# How a Small Helical Binder Meets a DUF3617 Family Protein

The target is a DUF3617 family protein from Alphaproteobacteria, possibly one domain of a longer chain. The binder is an 80-residue minibinder.

Target sequence: MLFTLTVLAAAGLSPPNEPLAGQLRAAIWSDLQLNTLIGNGNLLGSLWYNAGQVDAKAPDLHILDMACSNNREGHRCSFTLLRDGGPRMAFNEVAPDRLACKAQFVRREQSGEWIVKHRPPRGSGHTRTDMKCKAVSAS

Starting binder, the first parent sequence: QKKKRYYYVGNVKGKTPEIAEIYLENLRFNAEDVLEDDDTDEFSRESAKFILENFDLVKDKFREAVETGLESGFVFVYAQ

The two are predicted to dock like this:
């Protein structure tokens, strides 16, 4: 626990307060759900998300270690996506249980809610998420 | 010569054929963007390269999975 905070402080990031943290976590869940449905480019996040269970009864997916810096667009954050129970096999490939991720968060123009920034891909209205994830060893 | 490897291309759970076509278009466009982005990780770059080089196969397998209604929903594709 203390080691995680020490590393984030050395990188110039700090944990958001709980109201903001809750809003940013909601934005992350929404982005992962959108990726599952229509695709937004974070295949590793999609694999992680779909190998887990978000059932409120016994959820095994968690967003941890969020730390952010402010910028003109909103918040630039790092966070960990963790699935309880360790890595899982999916069709002869390992679905990693722990991802280190980064994303830019912005306010949606109409509602003012926090969302993960999306970039338009080439062509007709498809978007790409700014969330980028890498598989890491569990700690 | 190559190691046999399966590439994750998505999950079909809850997708209609119409949504699957939207997903596949996004998959192709996003793979192109990943390869142009120097800041992406090796997993994403390897997956994007595979998807673009084998997109007809990826489409066929994804559509087949939607039609059969795989309960797990995971779609992995490989090519020799």
């Amino acid at each position: 626990m203390l080691f995680t905070l020490t590393v984030l402080a050395a990188a110039g990031l700090s944990p958001p307060n709980e109201p903001l943290a809750g809003q940013l976590r909601a934005a992350i869940w929404s982005d992962l759900q959108l990726n599952t449905l229509i695709g937004n480019g974070n295949l590793l996040g999609s694999l992680w998300y779909n190998a887990g269970q978000v059932d409120a009864k016994a959820p095994d997916l968690h967003i941890l270690d969020m730390a952010c810096s402010n910028n003109r667009e909103g918040h630039r954050c790092s966070f960990t996506l963790l699935r309880d129970g360790g890595p899982r096999m999916a069709f002869n490939e390992v679905a990693p249980d722990r991802l280190a991720c980064k994303a830019q968060f912005v306010r949606r123009e109409q509602s003012g809610e926090w969302i993960v920034k999306h970039r338009p891909p080439r062509g007709s209205g498809h978007t790409r998420t700014d969330m980028k994830c890498k598989a890491v060893s569990a700690s | 010569q190559k190691k046999k490897r399966y590439y994750y291309v998505g999950n079909v759970k809850g997708k209609t054929p119409e949504i699957a076509e939207i997903y596949l278009e996004n998959l192709r466009f996003n793979a192109e963007d990943v390869l142009e982005d120097d800041d992406t990780d090796e997993f994403s770059r390897e997956s994007a390269k595979f998807i673009l080089e084998n997109f007809d196969l990826v489409k066929d397998k994804f559509r087949e999975a939607v039609e059969t209604g795989l309960e797990s929903g995971f779609v992995f594709v490989y090519a020799q």

## The binding site

The site combines a greasy helical surface (L37, I38, L43, L44, L47), a strand region around A90, F91 and E93, and a basic rim that includes R122, R128, K132 and K134. The binder covers it with helix 1, two strands and the loops between them.

Every structure here is a computer model, and every effect on binding is a prediction drawn from such models, not a measurement. Each trial changes the current parent sequence, which is replaced only when a variant is predicted to bind better.

## Helix 1 beside the target's loops

Trial 1 makes two mutations in helix 1, F29L and N30S. Together they are predicted to be harmful, so the parent sequence stays. F29 lies against the target's H126; L29 loses that contact and only grazes R122, S124 and G125. S30 trades packing against G41 for a side-chain hydrogen bond to its backbone. The smaller, non-aromatic leucine probably covers H126 less well, though the two mutations are not separated.

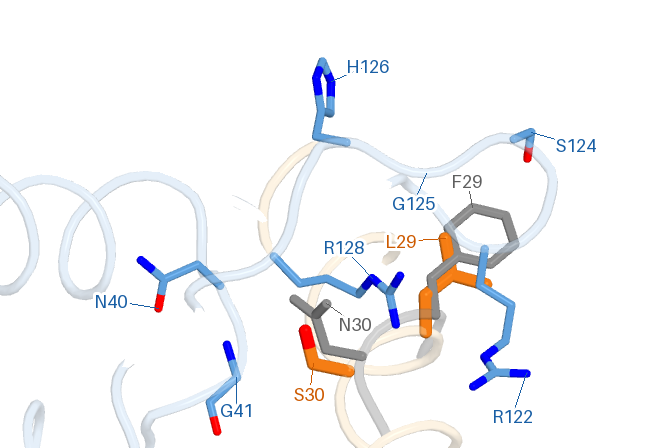
Binder mutations F29L and N30S near target residues G41, R122 and H126, with the old side chains gray, the new ones orange and the target's residues blue. Here and below, any dashes link polar atoms that lie close in one sampled model; a bond that most other predictions lack is treated as absent in the text.

Trial 2 joins Y6K, in the loop before strand 1, with N30V in helix 1. The pair is predicted to be harmless but no improvement, and the parent is kept. Y6 rests on the target's F91 and E93; K6 keeps hold of E93 through a salt bridge and bonds to the backbone of F91. V30 moves from G41 to N40. Lysine's positive charge suits acidic E93, which may compensate for the lost aromatic ring.

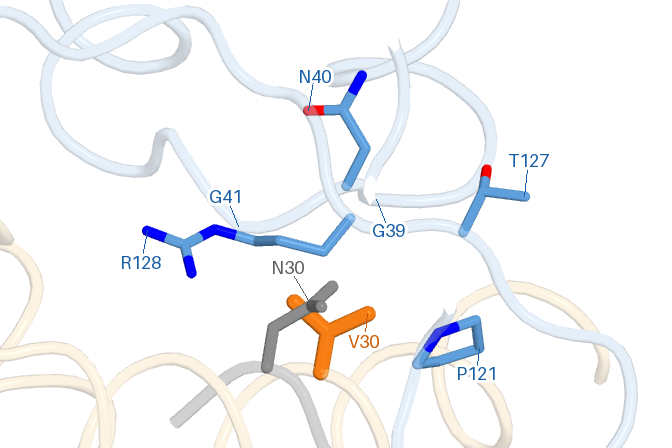
N30V in helix 1, near target residues G39, N40 and G41.

## The K15 loop and the two strands

Trial 3 brings K15L, in the loop before helix 1, and I51M in helix 2. The combination is expected to reduce affinity greatly, and it is dropped. The K15 side chain hydrogen-bonds to the backbone of the target's T36 while lying along L37; L15 keeps only the L37 contact. I51 has just a slight contact with L43, which M51 loses. The likelier cost is the polar bond that leucine cannot make.

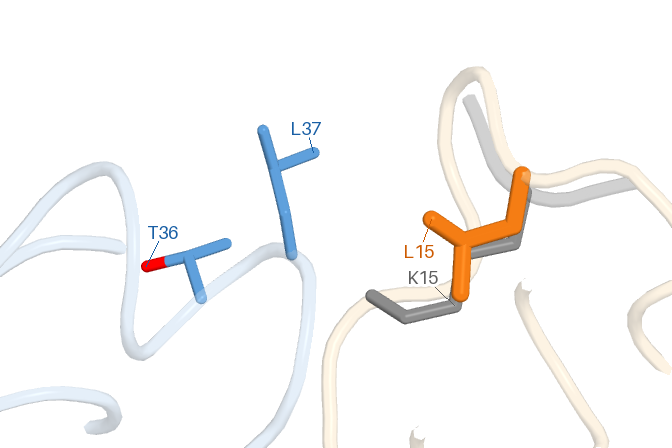
K15L beside target residues T36 and L37.

Trial 4 sets N30G in helix 1 beside F74Y in strand 2. A large loss of affinity is expected, leaving the parent unchanged. F74 sits against the target's L47, N50 and A51. Y74 bonds to the backbone of A51 and touches V54, but leaves L47 and N50, while G30 has almost no side chain to offer G41. The whole binder also shifts, and Y8 loses L43. Tyrosine's added hydroxyl may fit this partly greasy spot poorly.

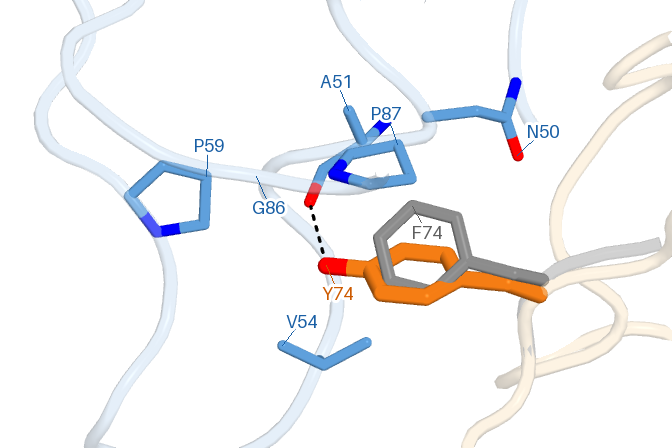
F74Y near target residues N50, A51 and V54, with the old binder laid onto the shifted pose.

In trial 5, Y8H in strand 1 accompanies F29N in helix 1. These are predicted to be very harmful, and neither is carried forward. Y8 spans the target's L43, S46 and L47 and hydrogen-bonds to S46 and N50; H8 holds only L47 and N50. N29 turns from H126 to R122. Both replacements are smaller and more polar than the originals, a plausible reason for the loss, although salt bridges from D37 and D39 disappear too.

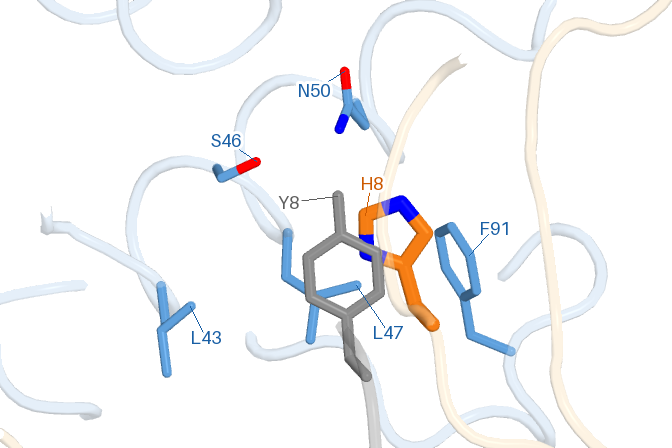
Y8H near target residues L43, S46, L47 and N50.

## From the D41 loop to strand 2

Trial 6 introduces D41M, in the loop before helix 2, and I51Y within that helix. The outcome is predicted to be harmful, and the parent remains. D41 neighbors the target's basic K134; M41 instead meets L44 and A135. Y51 makes no lasting contact. The binder shifts, and Y8 gives up L43 and S46, which may matter more than the new contacts of M41.

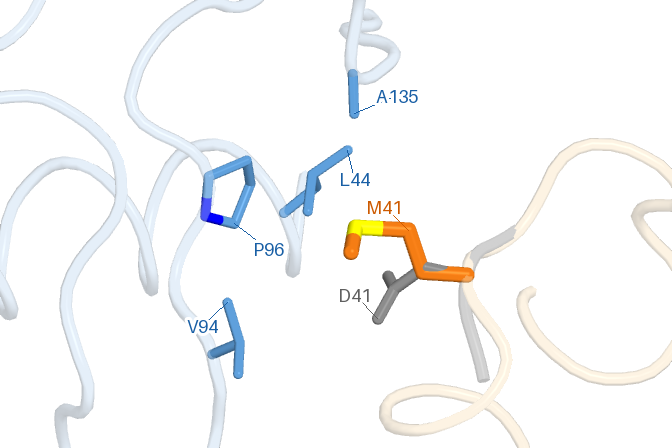
D41M near target residues L44 and A135, with the old binder laid onto the shifted pose.

Trial 7 changes Y8E in strand 1 and E36D in helix 1. Affinity is expected to fall sharply, and the parent stands. Before the change, Y8 covers the L43–L47 surface and E36 forms a salt bridge with the target's R122. Afterward the model settles on no reliable placement, so the new contacts cannot be read. A charged glutamate in place of a large aromatic residue on a greasy surface is a reasonable suspect.

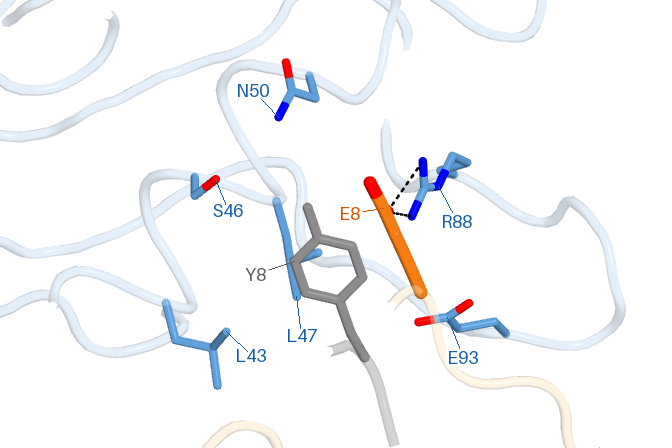
Y8E beside target residues L43, S46, L47 and N50.

Trial 8 puts K15M in the loop before helix 1 and F76L in strand 2. The pair is predicted to be strongly harmful and is set aside. M15 still lies on the target's L37 but loses the bond to T36's backbone. F76 covers A90, F91 and E93, whereas L76 reaches only F91. Leucine's smaller, non-aromatic side chain probably covers less of this region, but K15M may share the blame.

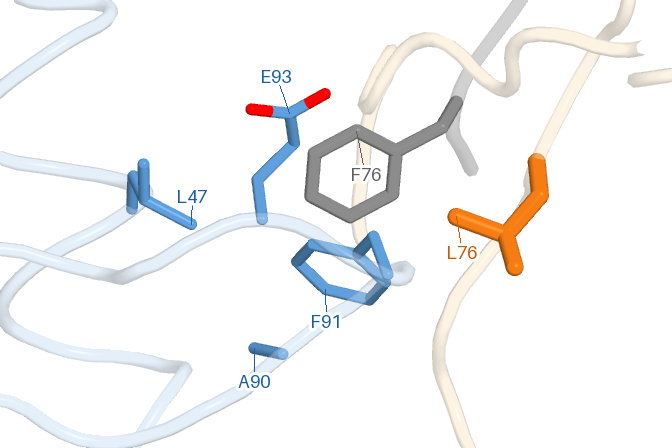
F76L near target residues A90, F91 and E93.

Trial 9 combines Y23E in helix 1 with F76Y in strand 2. Again, a large drop in affinity is expected, and the parent is retained. Y23 normally rests on the target's I38 and G39, and F76 on A90, F91 and E93. With both changed, the modeled pose is too uncertain to interpret. The charge that Y23E brings beside I38 is the more drastic chemical change, but the trial cannot assign the loss.

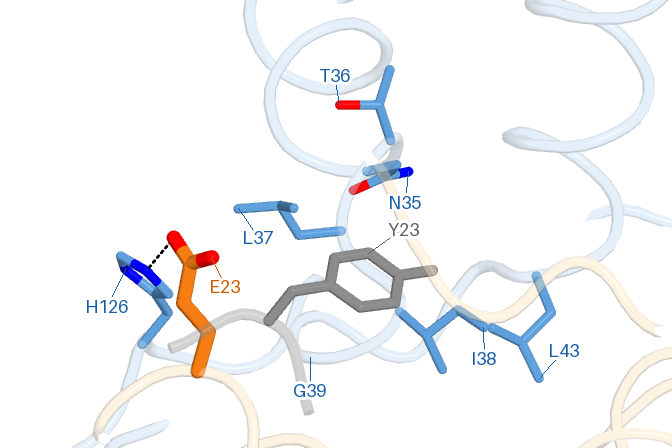
Y23E near target residues I38 and G39.

## The polar and charged stretch of helix 1

Trial 10 shortens N11 to serine in strand 1 (N11S) and gives helix 1 a negative charge (N26D). Binding is predicted to suffer, and the parent is kept. N26's side chain bonds to the backbone of the target's I38 and G39 as well as to H126; D26 keeps only H126. S11 makes slighter contact with N50. Nearby, I22 loses I38 and F29 loses H126. Losing asparagine's neutral amide is one likely cost.

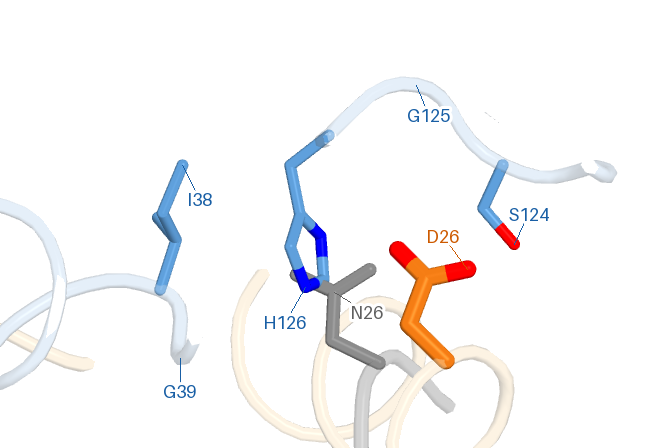
N26D near target residues I38, G39 and H126.

Trial 11 covers the end of helix 1 with E36F and the following loop with D37N. The result is predicted to be harmless, with no clear gain, so the parent does not change. E36 pairs with the target's R122, and F36 lies against the same arginine. D37 forms salt bridges with R119, R128 and K132; N37 has no steady contact. Why losing so many charge pairs costs so little is not evident from the contacts.

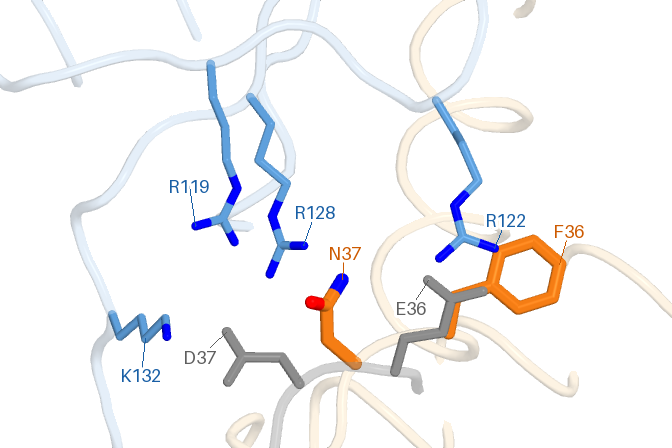
E36F and D37N near target residues R119, R122, R128 and K132.

Trial 12 pairs Y6T in the first loop with N30H in helix 1. It is predicted to be harmful, and the parent persists. T6 bonds to the backbone of the target's F91 but no longer covers F91 or E93. H30 gains contacts with N40 and R128 and bonds to the backbone of G41 and T127. Those gains apparently do not offset the rest; threonine is much smaller than tyrosine.

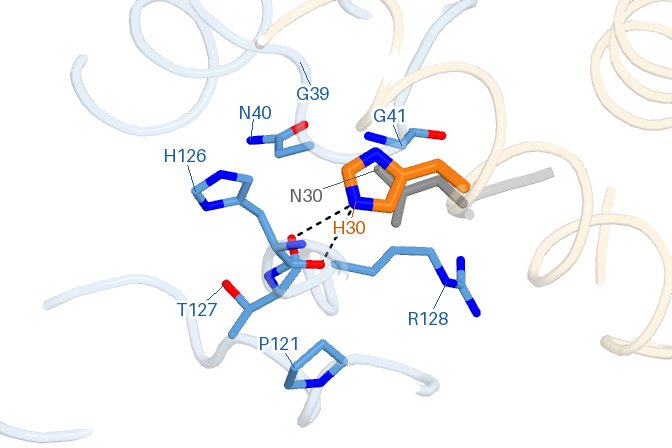
N30H near target residues N40, G41, T127 and R128.

Trial 13 alters helix 1 twice, through L27F and E32D. The two are expected to reduce affinity, and the parent holds. F27 stays against the target's L43, as L27 does. D32 loses the salt bridge that E32 makes with R122, and D33 and E36 lose theirs as well. Aspartate's shorter side chain may reach R122 less easily, but Y8 also leaves L43.

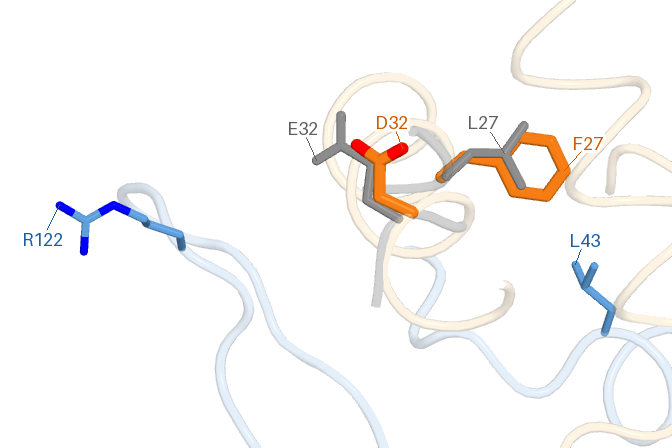
L27F and E32D near target residues L43 and R122.

Trial 14 places E32Q and D33E side by side in helix 1. This pair is predicted to be helpful, and both mutations pass into the new parent sequence. E32 and D33 each form a salt bridge with the target's R122; Q32 makes no steady contact, while E33 stays against R128. F29 gains T127, but E36 loses R122 and D37 loses R119. With more contacts lost than gained, the contacts do not explain the improvement.

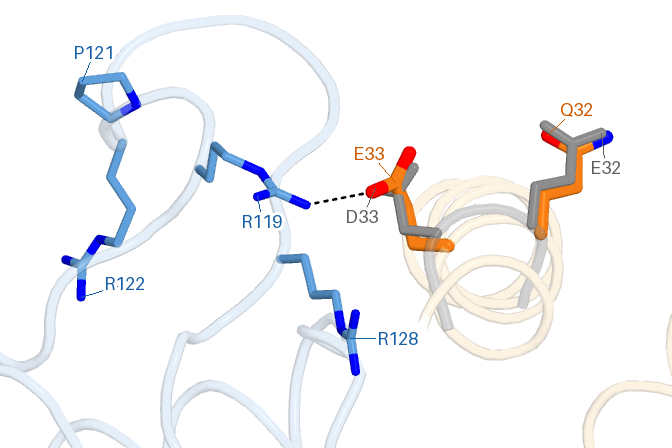
E32Q and D33E near target residues R122 and R128.

## Helix 1, its flanking loops and strand 2

Trial 15 adds I22R in helix 1 and S47E in helix 2. The change is predicted to be very harmful, and the parent stays as it is. I22 rests on the target's I38, while S47 has only a faint contact with L43. The mutated complex yields no dependable pose. Placing arginine's charge against greasy I38 is a likely problem, though S47E is not ruled out.

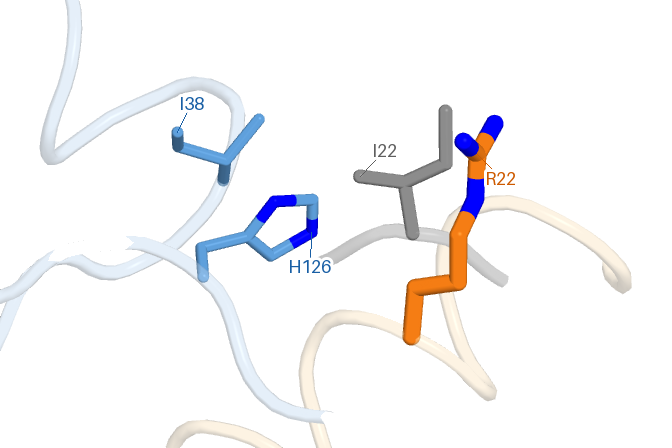
I22R near target residues I38 and H126.

Trial 16 uses K15M in the loop before helix 1 and E33D, which restores the original aspartate. Affinity is expected to drop heavily, and E33 remains in the parent. D33 gains a salt bridge with the target's R128, yet F29 loses T127 and D37 stops packing against R128. M15 touches T36 and L37 only lightly and lacks lysine's bond to T36. That missing bond is a plausible cost, and the new salt bridge does not rescue the design.

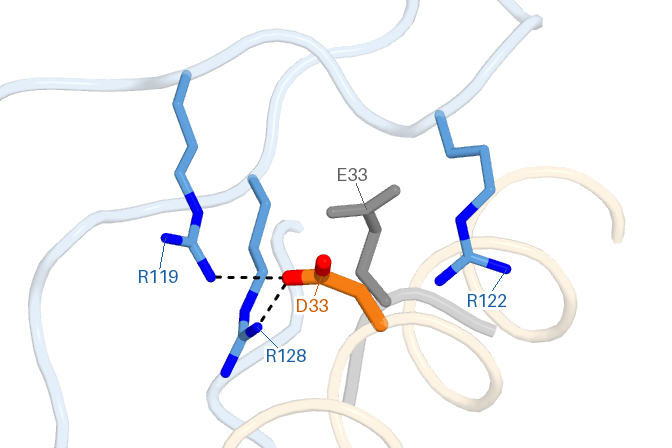
E33D near target residues R122 and R128.

Trial 17 substitutes K4L in the first loop and F74L in strand 2. Together they are expected to enhance affinity, and both enter the parent sequence. K4 has no steady contact; L4 comes just within reach of the target's E93. L74 keeps N50 but gives up L47 and A51. Meanwhile Y6's backbone bonds to E93, and N11 bonds to N50. Smaller, nonpolar leucine may suit position 74, but the gain belongs to the pair.

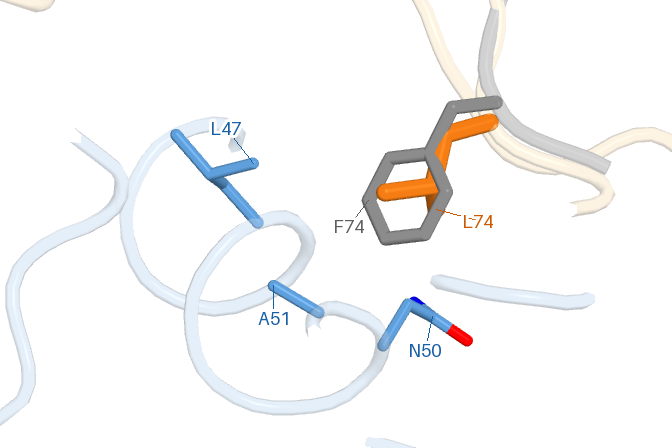
F74L near target residues L47, N50 and A51.

Trial 18 tests Y6V in the first loop with F29H in helix 1. The double mutant is predicted to be severely harmful, so the parent is unchanged. V6 still meets the target's F91 but loses the backbone bond to E93. H29 keeps H126 and loses T127. New salt bridges from E33 to R128 and from E36 to R122 do not compensate. Valine is smaller than tyrosine, and histidine more polar than phenylalanine, which may weaken both contacts.

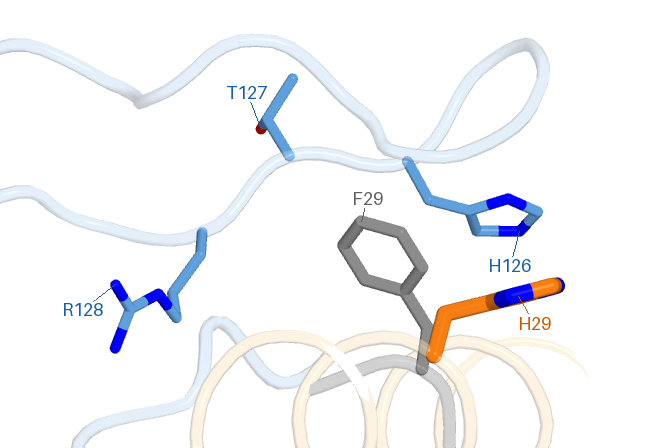
F29H near target residues H126, T127 and R128.

## The final design

The best design carries K4L, E32Q, D33E and F74L, and is predicted to bind far better than the starting sequence.

Final binder sequence: QKKLRYYYVGNVKGKTPEIAEIYLENLRFNAQEVLEDDDTDEFSRESAKFILENFDLVKDKFREAVETGLESGLVFVYAQ

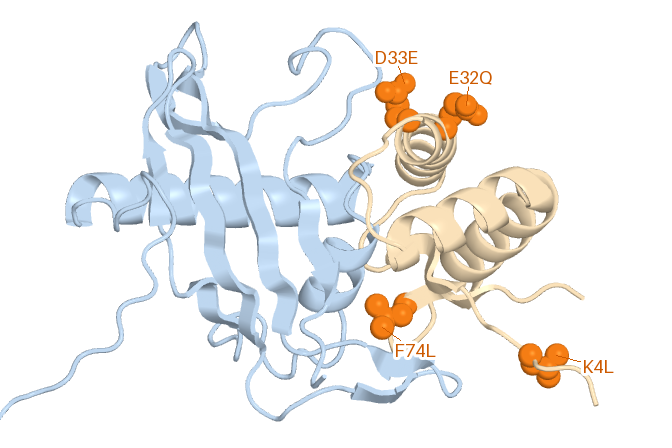
The whole final complex, with the target pale blue, the binder pale orange and the side chains changed from the start shown as orange spheres.

## What this target wants from a binder

The predictions favor a large aromatic residue at Y8, against L43, S46 and L47, and phenylalanine at F76, against A90 and F91. On helix 1 they favor I22 and Y23 over charged replacements beside I38, and F29 near H126 over leucine, asparagine or histidine. Each of these replacements came with a partner, so the individual costs remain uncertain.

K15 appears valuable for joining a greasy contact with L37 to a polar bond with T36's backbone: all three trials that replace it with leucine or methionine fare much worse, though never alone. N26 similarly favors a neutral amide. Position 6 accepts lysine, which can pair with E93, better than threonine or valine. Position 30 is more forgiving, with valine tolerated in one pairing, but no replacement there brings a gain.

At position 74, leucine is favored over tyrosine, with the doubt that each had a partner. Along the basic rim, more salt bridges do not reliably mean better predicted binding: Q32 with E33 helps despite losing several, and F36 with N37 does no harm. The predictions therefore favor protecting the greasy and aromatic core first, keeping the polar bonds to the target's backbone, and avoiding charge against I38 or the L43–L47 surface.